# Mutations at the interface of a nanobody and an IclR family regulator domain

Target, an IclR family transcriptional regulator domain-containing protein from Fusobacteriaceae: MKALYIYLEELSLKFKETFKVSVFDKNKIRVIASVESNDYYKITVPENAIFPLHAGAASKILICQLTEKKLNSLLPETLPKYTENTITSRDILKKELFKVNIKKIAFDNMEHSNTISAVAIPIYDKNNKIIAALSCPFFSNNTNESHINEIIIAMKDISEKISTTLINMSF

Starting binder, a 116-residue nanobody (VHH): EVKLVESGGGLVQPGGSLRLSCAASGSAISSLYSGWYRQTPGKQRDLVADIQIYGVLIYGDSVKGRFTISRDNTKNTVYLQMNSLKPEDTAVYYCYGQDKRRVTYWGQGTQVTVSS

In silico complex, binder last:
Amino acid sequence: MKALYIYLEELSLKFKETFKVSVFDKNKIRVIASVESNDYYKITVPENAIFPLHAGAASKILICQLTEKKLNSLLPETLPKYTENTITSRDILKKELFKVNIKKIAFDNMEHSNTISAVAIPIYDKNNKIIAALSCPFFSNNTNESHINEIIIAMKDISEKISTTLINMSF
Amino acid sequence: EVKLVESGGGLVQPGGSLRLSCAASGSAISSLYSGWYRQTPGKQRDLVADIQIYGVLIYGDSVKGRFTISRDNTKNTVYLQMNSLKPEDTAVYYCYGQDKRRVTYWGQGTQVTVSS
Repeated sequence: MKALYIYLEELSLKFKETFKVSVFDKNKIRVIASVESNDYYKITVPENAIFPLHAGAASKILICQLTEKKLNSLLPETLPKYTENTITSRDILKKELFKVNIKKIAFDNMEHSNTISAVAIPIYDKNNKIIAALSCPFFSNNTNESHINEIIIAMKDISEKISTTLINMSF
Repeated sequence: EVKLVESGGGLVQPGGSLRLSCAASGSAISSLYSGWYRQTPGKQRDLVADIQIYGVLIYGDSVKGRFTISRDNTKNTVYLQMNSLKPEDTAVYYCYGQDKRRVTYWGQGTQVTVSS
């Protein structure tokens, strides 16, 4: 448990961003660890926060390998709208999830909040099954390509350590 | 109506280079999430390269370091520079675009053949 927060804290201090780990648990997207930046204006993500299945970078990572039957059982054909960028069609969401599963990375472009975007990567077990999502929400108007690229590299670099920590945990 | 037209495919020897072009019409290329996928017979489409939010570039593992995706907004075109080509790069290459409403557009595909 403490090792997970140490890894997230390293990322947060380096990039001055919020980092979180989320899981798919009991058909919900649940944040199990979050470290917020020390900035005065920061993105706050409470531990144990629940996120929509269809809106968010971590959500797309966590559900991208679910079967079509499972997705149909979890999601109505028309999905709740939070912003003008929200995916509101289950069929369109499935096409997005297919691409997420190929790319092994997901982006949220103001799909849950008009001011927040995010990037997320999968965390795998030793059977290549997705067990968590490591993600970085950020303010959409306060970033650039280079910053996001460095975040992605750093998240991928630490992902094996996070995987090892999660496998050793009971959750 | 958004249309994507690929060009630049062909036959090339191993170690050679090709540059693929994807000309967009009906929308500015800067308003699309765009990239390249490839497909060999009997297999699903595989990621080659993609341009994401803020211009972040994502590459498939098998092409990273050899291929470069770029975009020229003044020519409304996405490019794929393919260097150090290998026989396993032989495939139909598809240009891909997705607008903000999540409507997906595919080009017709262009054949790349790397013959040893």

Numbering is sequential along each chain, not by an antibody scheme. Every structure and binding outcome here was computed, and none was measured.

The site spanned target helices, strands and loops. In the starting model, the binder's CDR2 ran from target Lys103, across Ile105 and Phe107, to a patch around Phe138 and Ile148. CDR1 reached target Asn109, and CDR3 reached Ile87, Ile92 and Glu111. Each variant was built on and compared with the reference, the best design up to that point.

## CDR2 from Lys103 to Ile148

With Asp50Leu, binding was expected to decrease sharply relative to the reference. Binder Asp50 had formed a salt bridge with target Lys103, and the variant could not be placed reliably. Leucine is similar in size but uncharged, so the lost charge pairing was the likely cause.

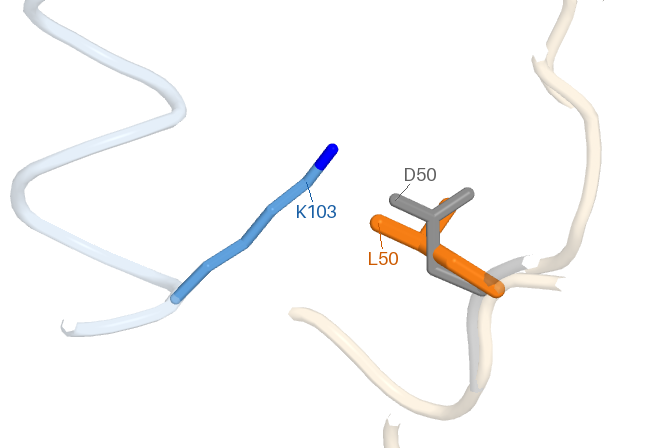
Asp50Leu overlaid on the earlier pose near target Lys103, with the old side chain gray, the new one orange and target residues blue. In every panel, a dashed line is a polar contact in that particular model; the text counts only contacts that most of the models share.

Predicted engagement of the target by Tyr54His + Val56Thr waned greatly. Binder Tyr54 had rested against target Phe138, Ser140, Thr143 and Ile148 and hydrogen-bonded to the Ser140 backbone, while Val56 met Glu145 and Ile148. The variant's pose was uncertain, but more polar side chains plausibly suited this largely nonpolar patch less well.

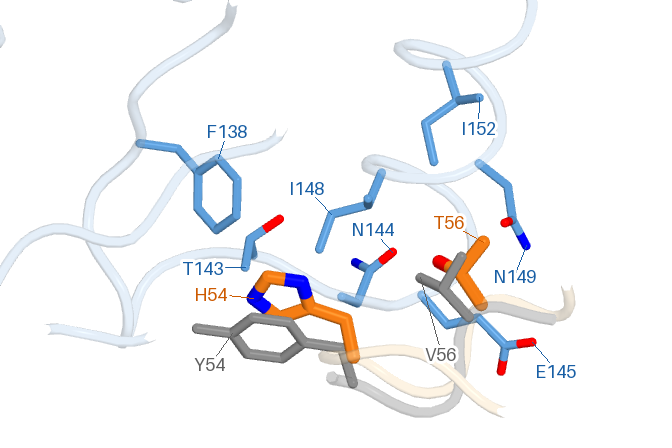
Tyr54His + Val56Thr overlaid on the earlier pose near target Phe138, Glu145 and Ile148.

Asp50Glu + Ile58Val seemed to hurt predicted binding, and gave no dependable pose. It lengthened the acid facing target Lys103 and shortened the side chain lying against target Ile105 and Phe107. Either could have loosened the fit.

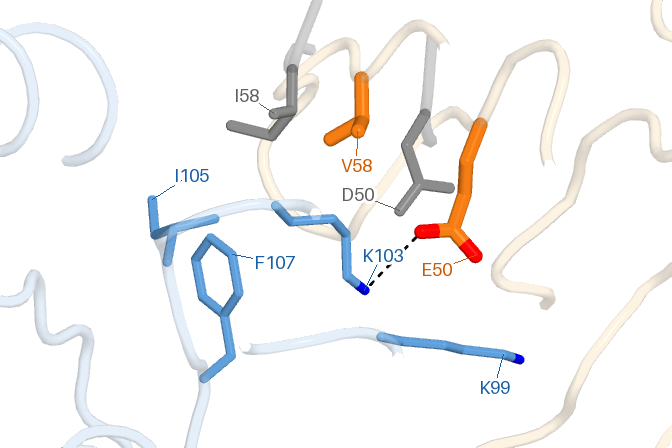
Asp50Glu + Ile58Val with target Lys99, Lys103, Ile105 and Phe107.

Versus the reference, Ile53Lys + Tyr54Asp was predicted to bind far worse. Binder Ile53 had covered target Phe107 and Asn109, next to Tyr54 on the Phe138 patch. No trustworthy pose emerged, possibly because burying charges in place of these hydrophobic groups is costly.

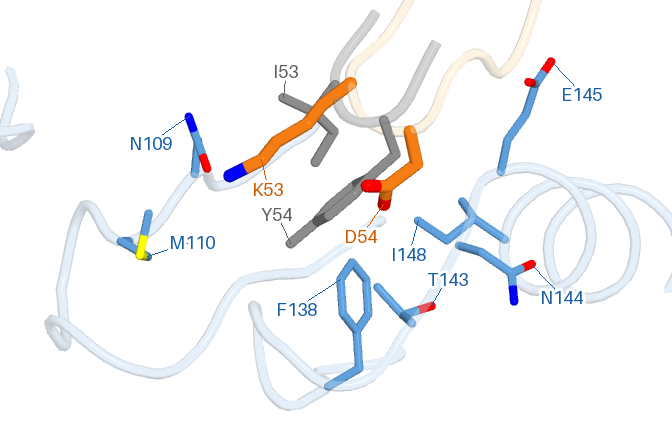
Ile53Lys + Tyr54Asp overlaid on the earlier pose near target Asn109, Phe138 and Ile148.

## CDR3 and the flanks of CDR2

With Tyr96Arg, binding was expected to decrease. Binder Tyr96 had only grazed target Lys99. The variant's placement was unresolved, but repulsion between arginine and that lysine was a reasonable explanation.

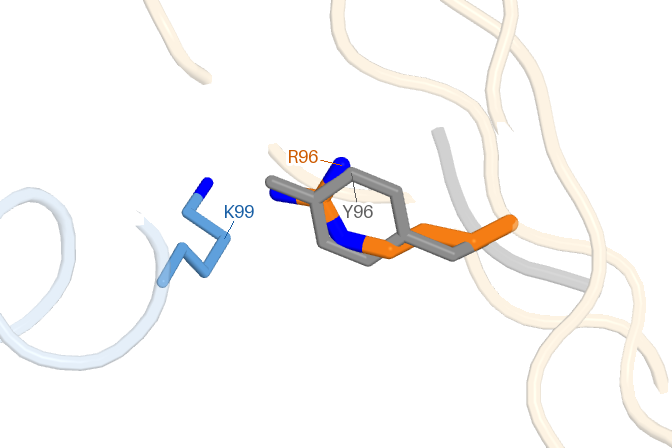
Tyr96Arg with target Lys99.

Predicted engagement by Tyr96Phe persisted essentially unchanged, and the reference was kept. The phenylalanine made no lasting target contact, while binder Thr104 gained a hydrogen bond to target Lys99. The tyrosine hydroxyl appeared dispensable.

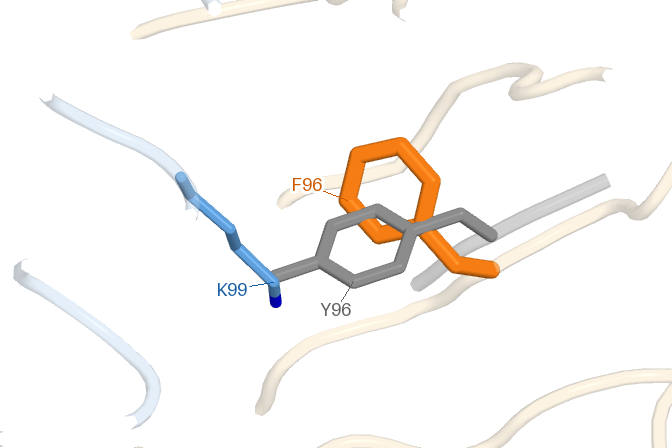
Tyr96Phe with target Lys99.

Ile53Asn + Val56Asn seemed to hurt predicted binding and left the pose in doubt. Polar amides replaced the binder's hydrocarbon side chains against target Phe107 and Ile148, which probably weakened hydrophobic contact.

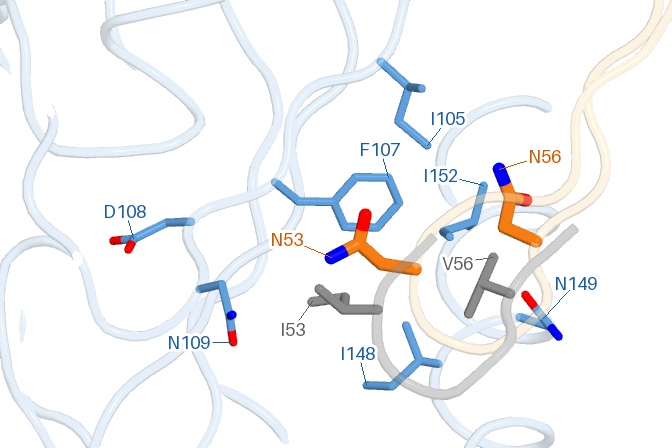
Ile53Asn + Val56Asn with target Phe107, Asn109, Ile148 and Ile152.

Versus the reference, Leu57Asp + Arg101Glu was predicted to bind worse, with no reliable pose. Binder Leu57 had brushed target Glu145, and Arg101 had no persistent partner. An acid near Glu145 may have been repelled, but these sparse contacts explained little.

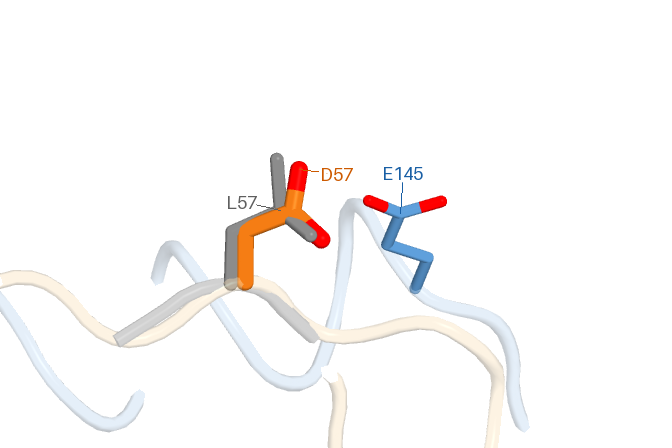
Leu57Asp with target Glu145.

With Ile58Tyr + Arg102Lys, binding was expected to increase greatly, and this variant became the reference. Binder position 58 moved from target Ile105 and Phe107 to Ile102 and Lys103, whose aliphatic surfaces suit an aromatic ring. Binder Lys102 stayed against target Ile87 and Ile92 and near the like-charged Lys60, but exchanged the arginine's salt bridge with target Glu111 for one with target Glu96.

Neighboring binder residues shifted too. Gln52 gained a hydrogen bond to target Lys103, Asp50 kept its salt bridge but lost close packing there, and Tyr54 left target Ser140 and reached Phe107. The gain could not be assigned to either mutation alone.

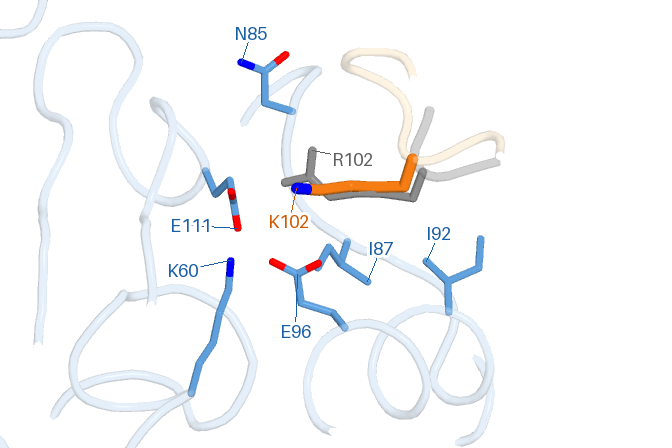
Arg102Lys with target Lys60, Ile87, Ile92, Glu96 and Glu111.

## CDR1, the CDR2 tip and the Lys99 edge

Predicted engagement by Tyr33Asp intensified, and the mutation was carried forward. Binder Tyr33 had hydrogen-bonded to target Asn109, whereas the aspartate had no stable partner. The contacts did not explain the improvement.

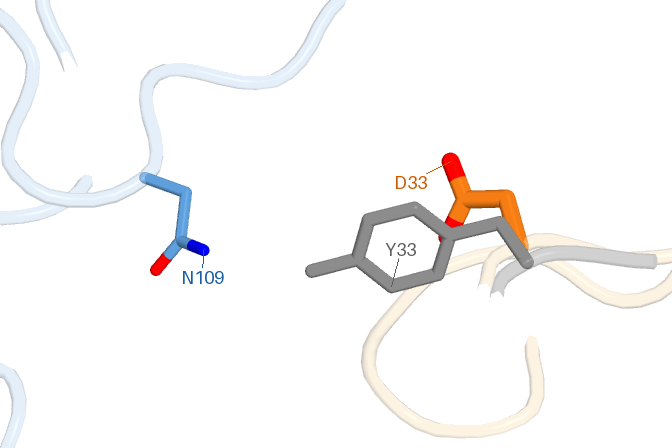
Tyr33Asp with target Asn109.

Tyr54His + Gly55Asp seemed to hurt predicted binding badly. Binder Tyr54 had by now settled against target Phe107, Phe138, Glu145 and Ile148, with a backbone hydrogen bond to Asn149. Histidine kept those four neighbors but hydrogen-bonded to Glu145 instead. Binder Asp55 pressed against that same glutamate, which glycine had only skimmed, and Tyr58 lost target Ile102. The smaller ring, the adjacent acids or both may have been responsible.

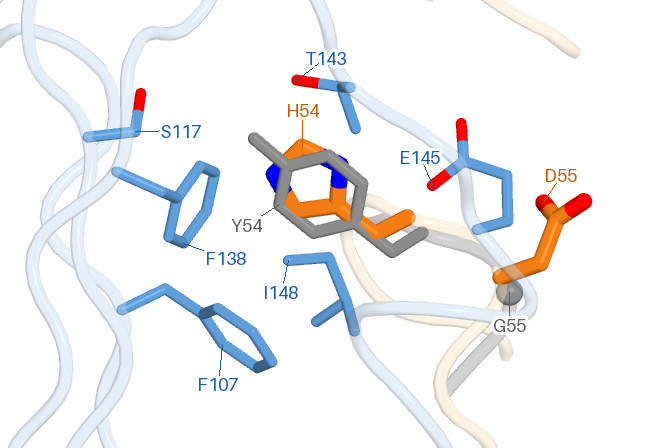
Tyr54His + Gly55Asp with target Phe107, Phe138, Glu145 and Ile148.

Versus the reference, Tyr54Arg + Gly55Ala was predicted to bind far worse, and its pose was indeterminate. Although target Glu145 offered an opposite charge, a flexible arginine was probably a poor substitute for a ring against target Phe107, Phe138 and Ile148.

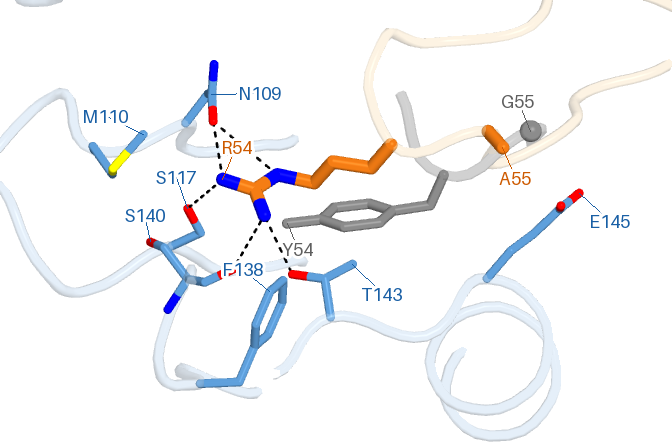
Tyr54Arg + Gly55Ala with target Phe138, Thr143 and Glu145.

With Asp33Glu + Tyr96Glu, binding was expected to increase, and both mutations entered the reference. Binder position 33 still had no regular contact. Binder Tyr96 had lightly touched target Lys103, and its replacement formed a salt bridge with target Lys99. Binder Gln98 lost its hydrogen bond to Lys99, while Asp50 regained close packing with Lys103. Charge pairing at position 96 would fit the unfavorable arginine and neutral phenylalanine results, although the glutamate was not tested alone.

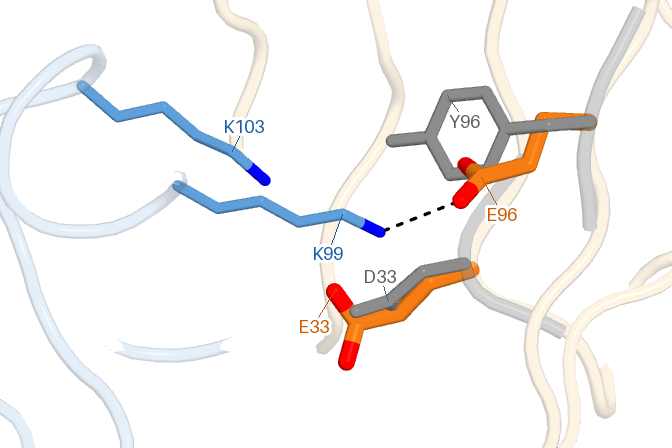
Asp33Glu + Tyr96Glu with target Lys99 and Lys103.

## CDR2 beside Ile102, Lys103 and Glu145

Predicted engagement by Tyr58Met + Lys100Gly waned steeply. Methionine lay against target Ile105 rather than Ile102 and Lys103, and binder Gln52 lost its hold on Lys103. Binder position 100 had made only glancing contacts. Other binder residues rearranged, with Tyr37 reaching target Ile102, Val56 reaching Ile148 and Tyr54 trading Glu145 for the Ser140 backbone, but this apparently did not compensate.

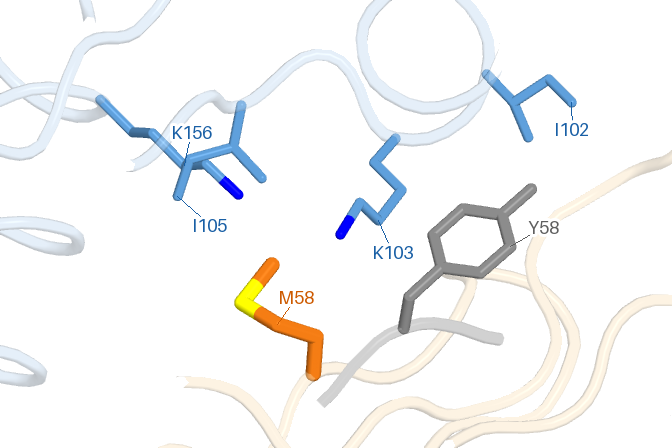
Tyr58Met with target Ile102, Lys103 and Ile105.

Tyr58Gly seemed to hurt predicted binding severely. Glycine left target Ile102 uncovered and scarcely reached Lys103, and binder Tyr54 lost its backbone hydrogen bond to target Asn149. This single mutation showed that the Tyr58 side chain mattered in the model, perhaps by steadying the whole loop.

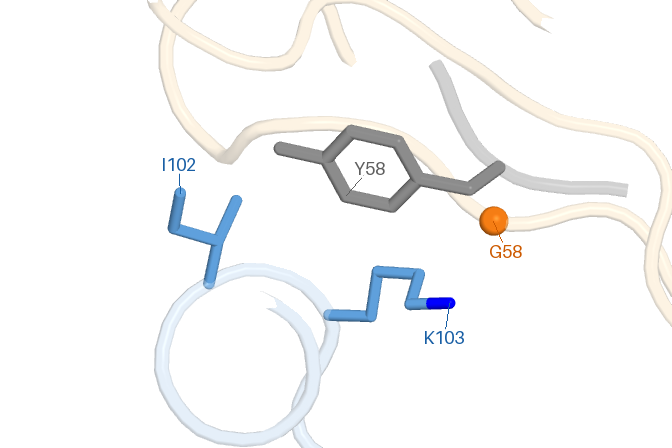
Tyr58Gly with target Ile102 and Lys103.

Versus the reference, Gly55Ala was predicted to bind about equally well and was not retained. Binder Gly55 had skirted target Glu145 and Asn149, and alanine sat against Glu145. Tolerance of this methyl group suggested that arginine had caused the earlier loss with Tyr54Arg + Gly55Ala.

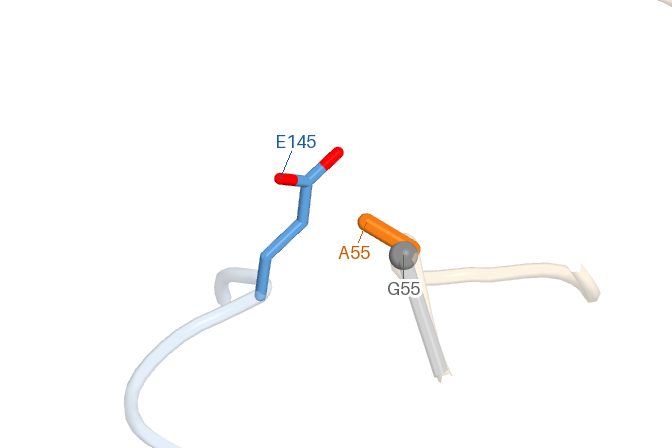
Gly55Ala with target Glu145.

With Gln52Lys + Gly55Leu, binding was expected to decrease sharply. Binder position 52 kept contact with target Phe107, but its hydrogen bond to target Lys103 gave way to a close pairing of positive charges. Leucine lay against target Glu145, and binder Tyr54 lost its bond to Asn149. Repulsion, crowding or both could account for the decline.

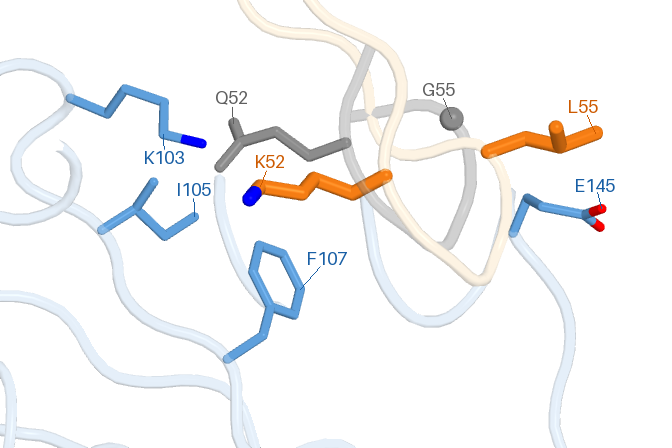
Gln52Lys + Gly55Leu with target Lys103, Phe107 and Glu145.

Predicted engagement by Asp50Glu + Gly55Ala persisted at about the same level, so the reference stood. Binder Glu50 formed salt bridges with target Lys99 as well as Lys103, and Ala55 again met Glu145. Either acid thus appeared acceptable, hinting that Ile58Val had driven the earlier loss with Asp50Glu + Ile58Val, although the background differed.

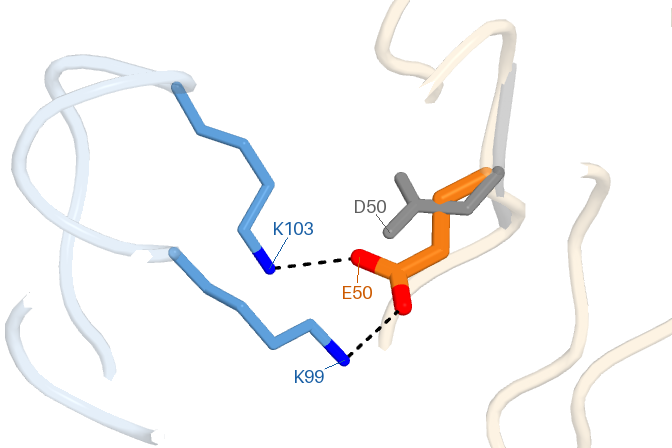
Asp50Glu with target Lys99 and Lys103.

## The resulting interface

The best design carried Tyr33Glu + Ile58Tyr + Tyr96Glu + Arg102Lys. It was predicted to bind far better than the start, and its interface was modelled with confidence.

Final sequence: EVKLVESGGGLVQPGGSLRLSCAASGSAISSLESGWYRQTPGKQRDLVADIQIYGVLYYGDSVKGRFTISRDNTKNTVYLQMNSLKPEDTAVYYCEGQDKRKVTYWGQGTQVTVSS

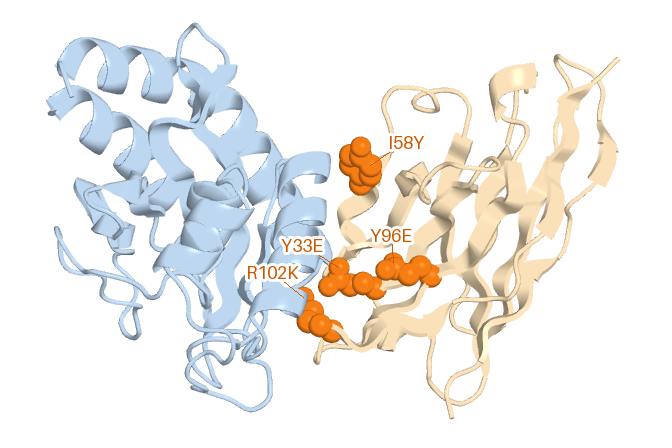
The final complex, with the target pale blue, the binder pale orange and side chains that differ from the start as orange spheres.

The predictions favored acidic and polar partners for the target's helical lysines: binder Asp or Glu at 50 and Gln52 for Lys103, and Glu at 96 for Lys99. They also favored binder Tyr58 across target Ile102 and Lys103, and Tyr54 against Phe107, Phe138 and Ile148, flanked by hydrophobic Ile53 and Val56. Evidence for positions 52, 53, 54 and 56 came only from paired mutations. Binder Lys102 suited target Ile87, Ile92 and Glu96, though its own contribution was not isolated. Position 55 accepted Gly or Ala, and an acid at 33 was preferred to tyrosine for reasons that remained unclear.

On the same predictions, a binder should avoid losing the acid at 50, placing positive charges at 52 or 96, shrinking Tyr58, or putting more polar or charged side chains at 53, 54 and 56. Acidic or bulky residues at 55, next to target Glu145, also appeared only in variants predicted to bind much worse.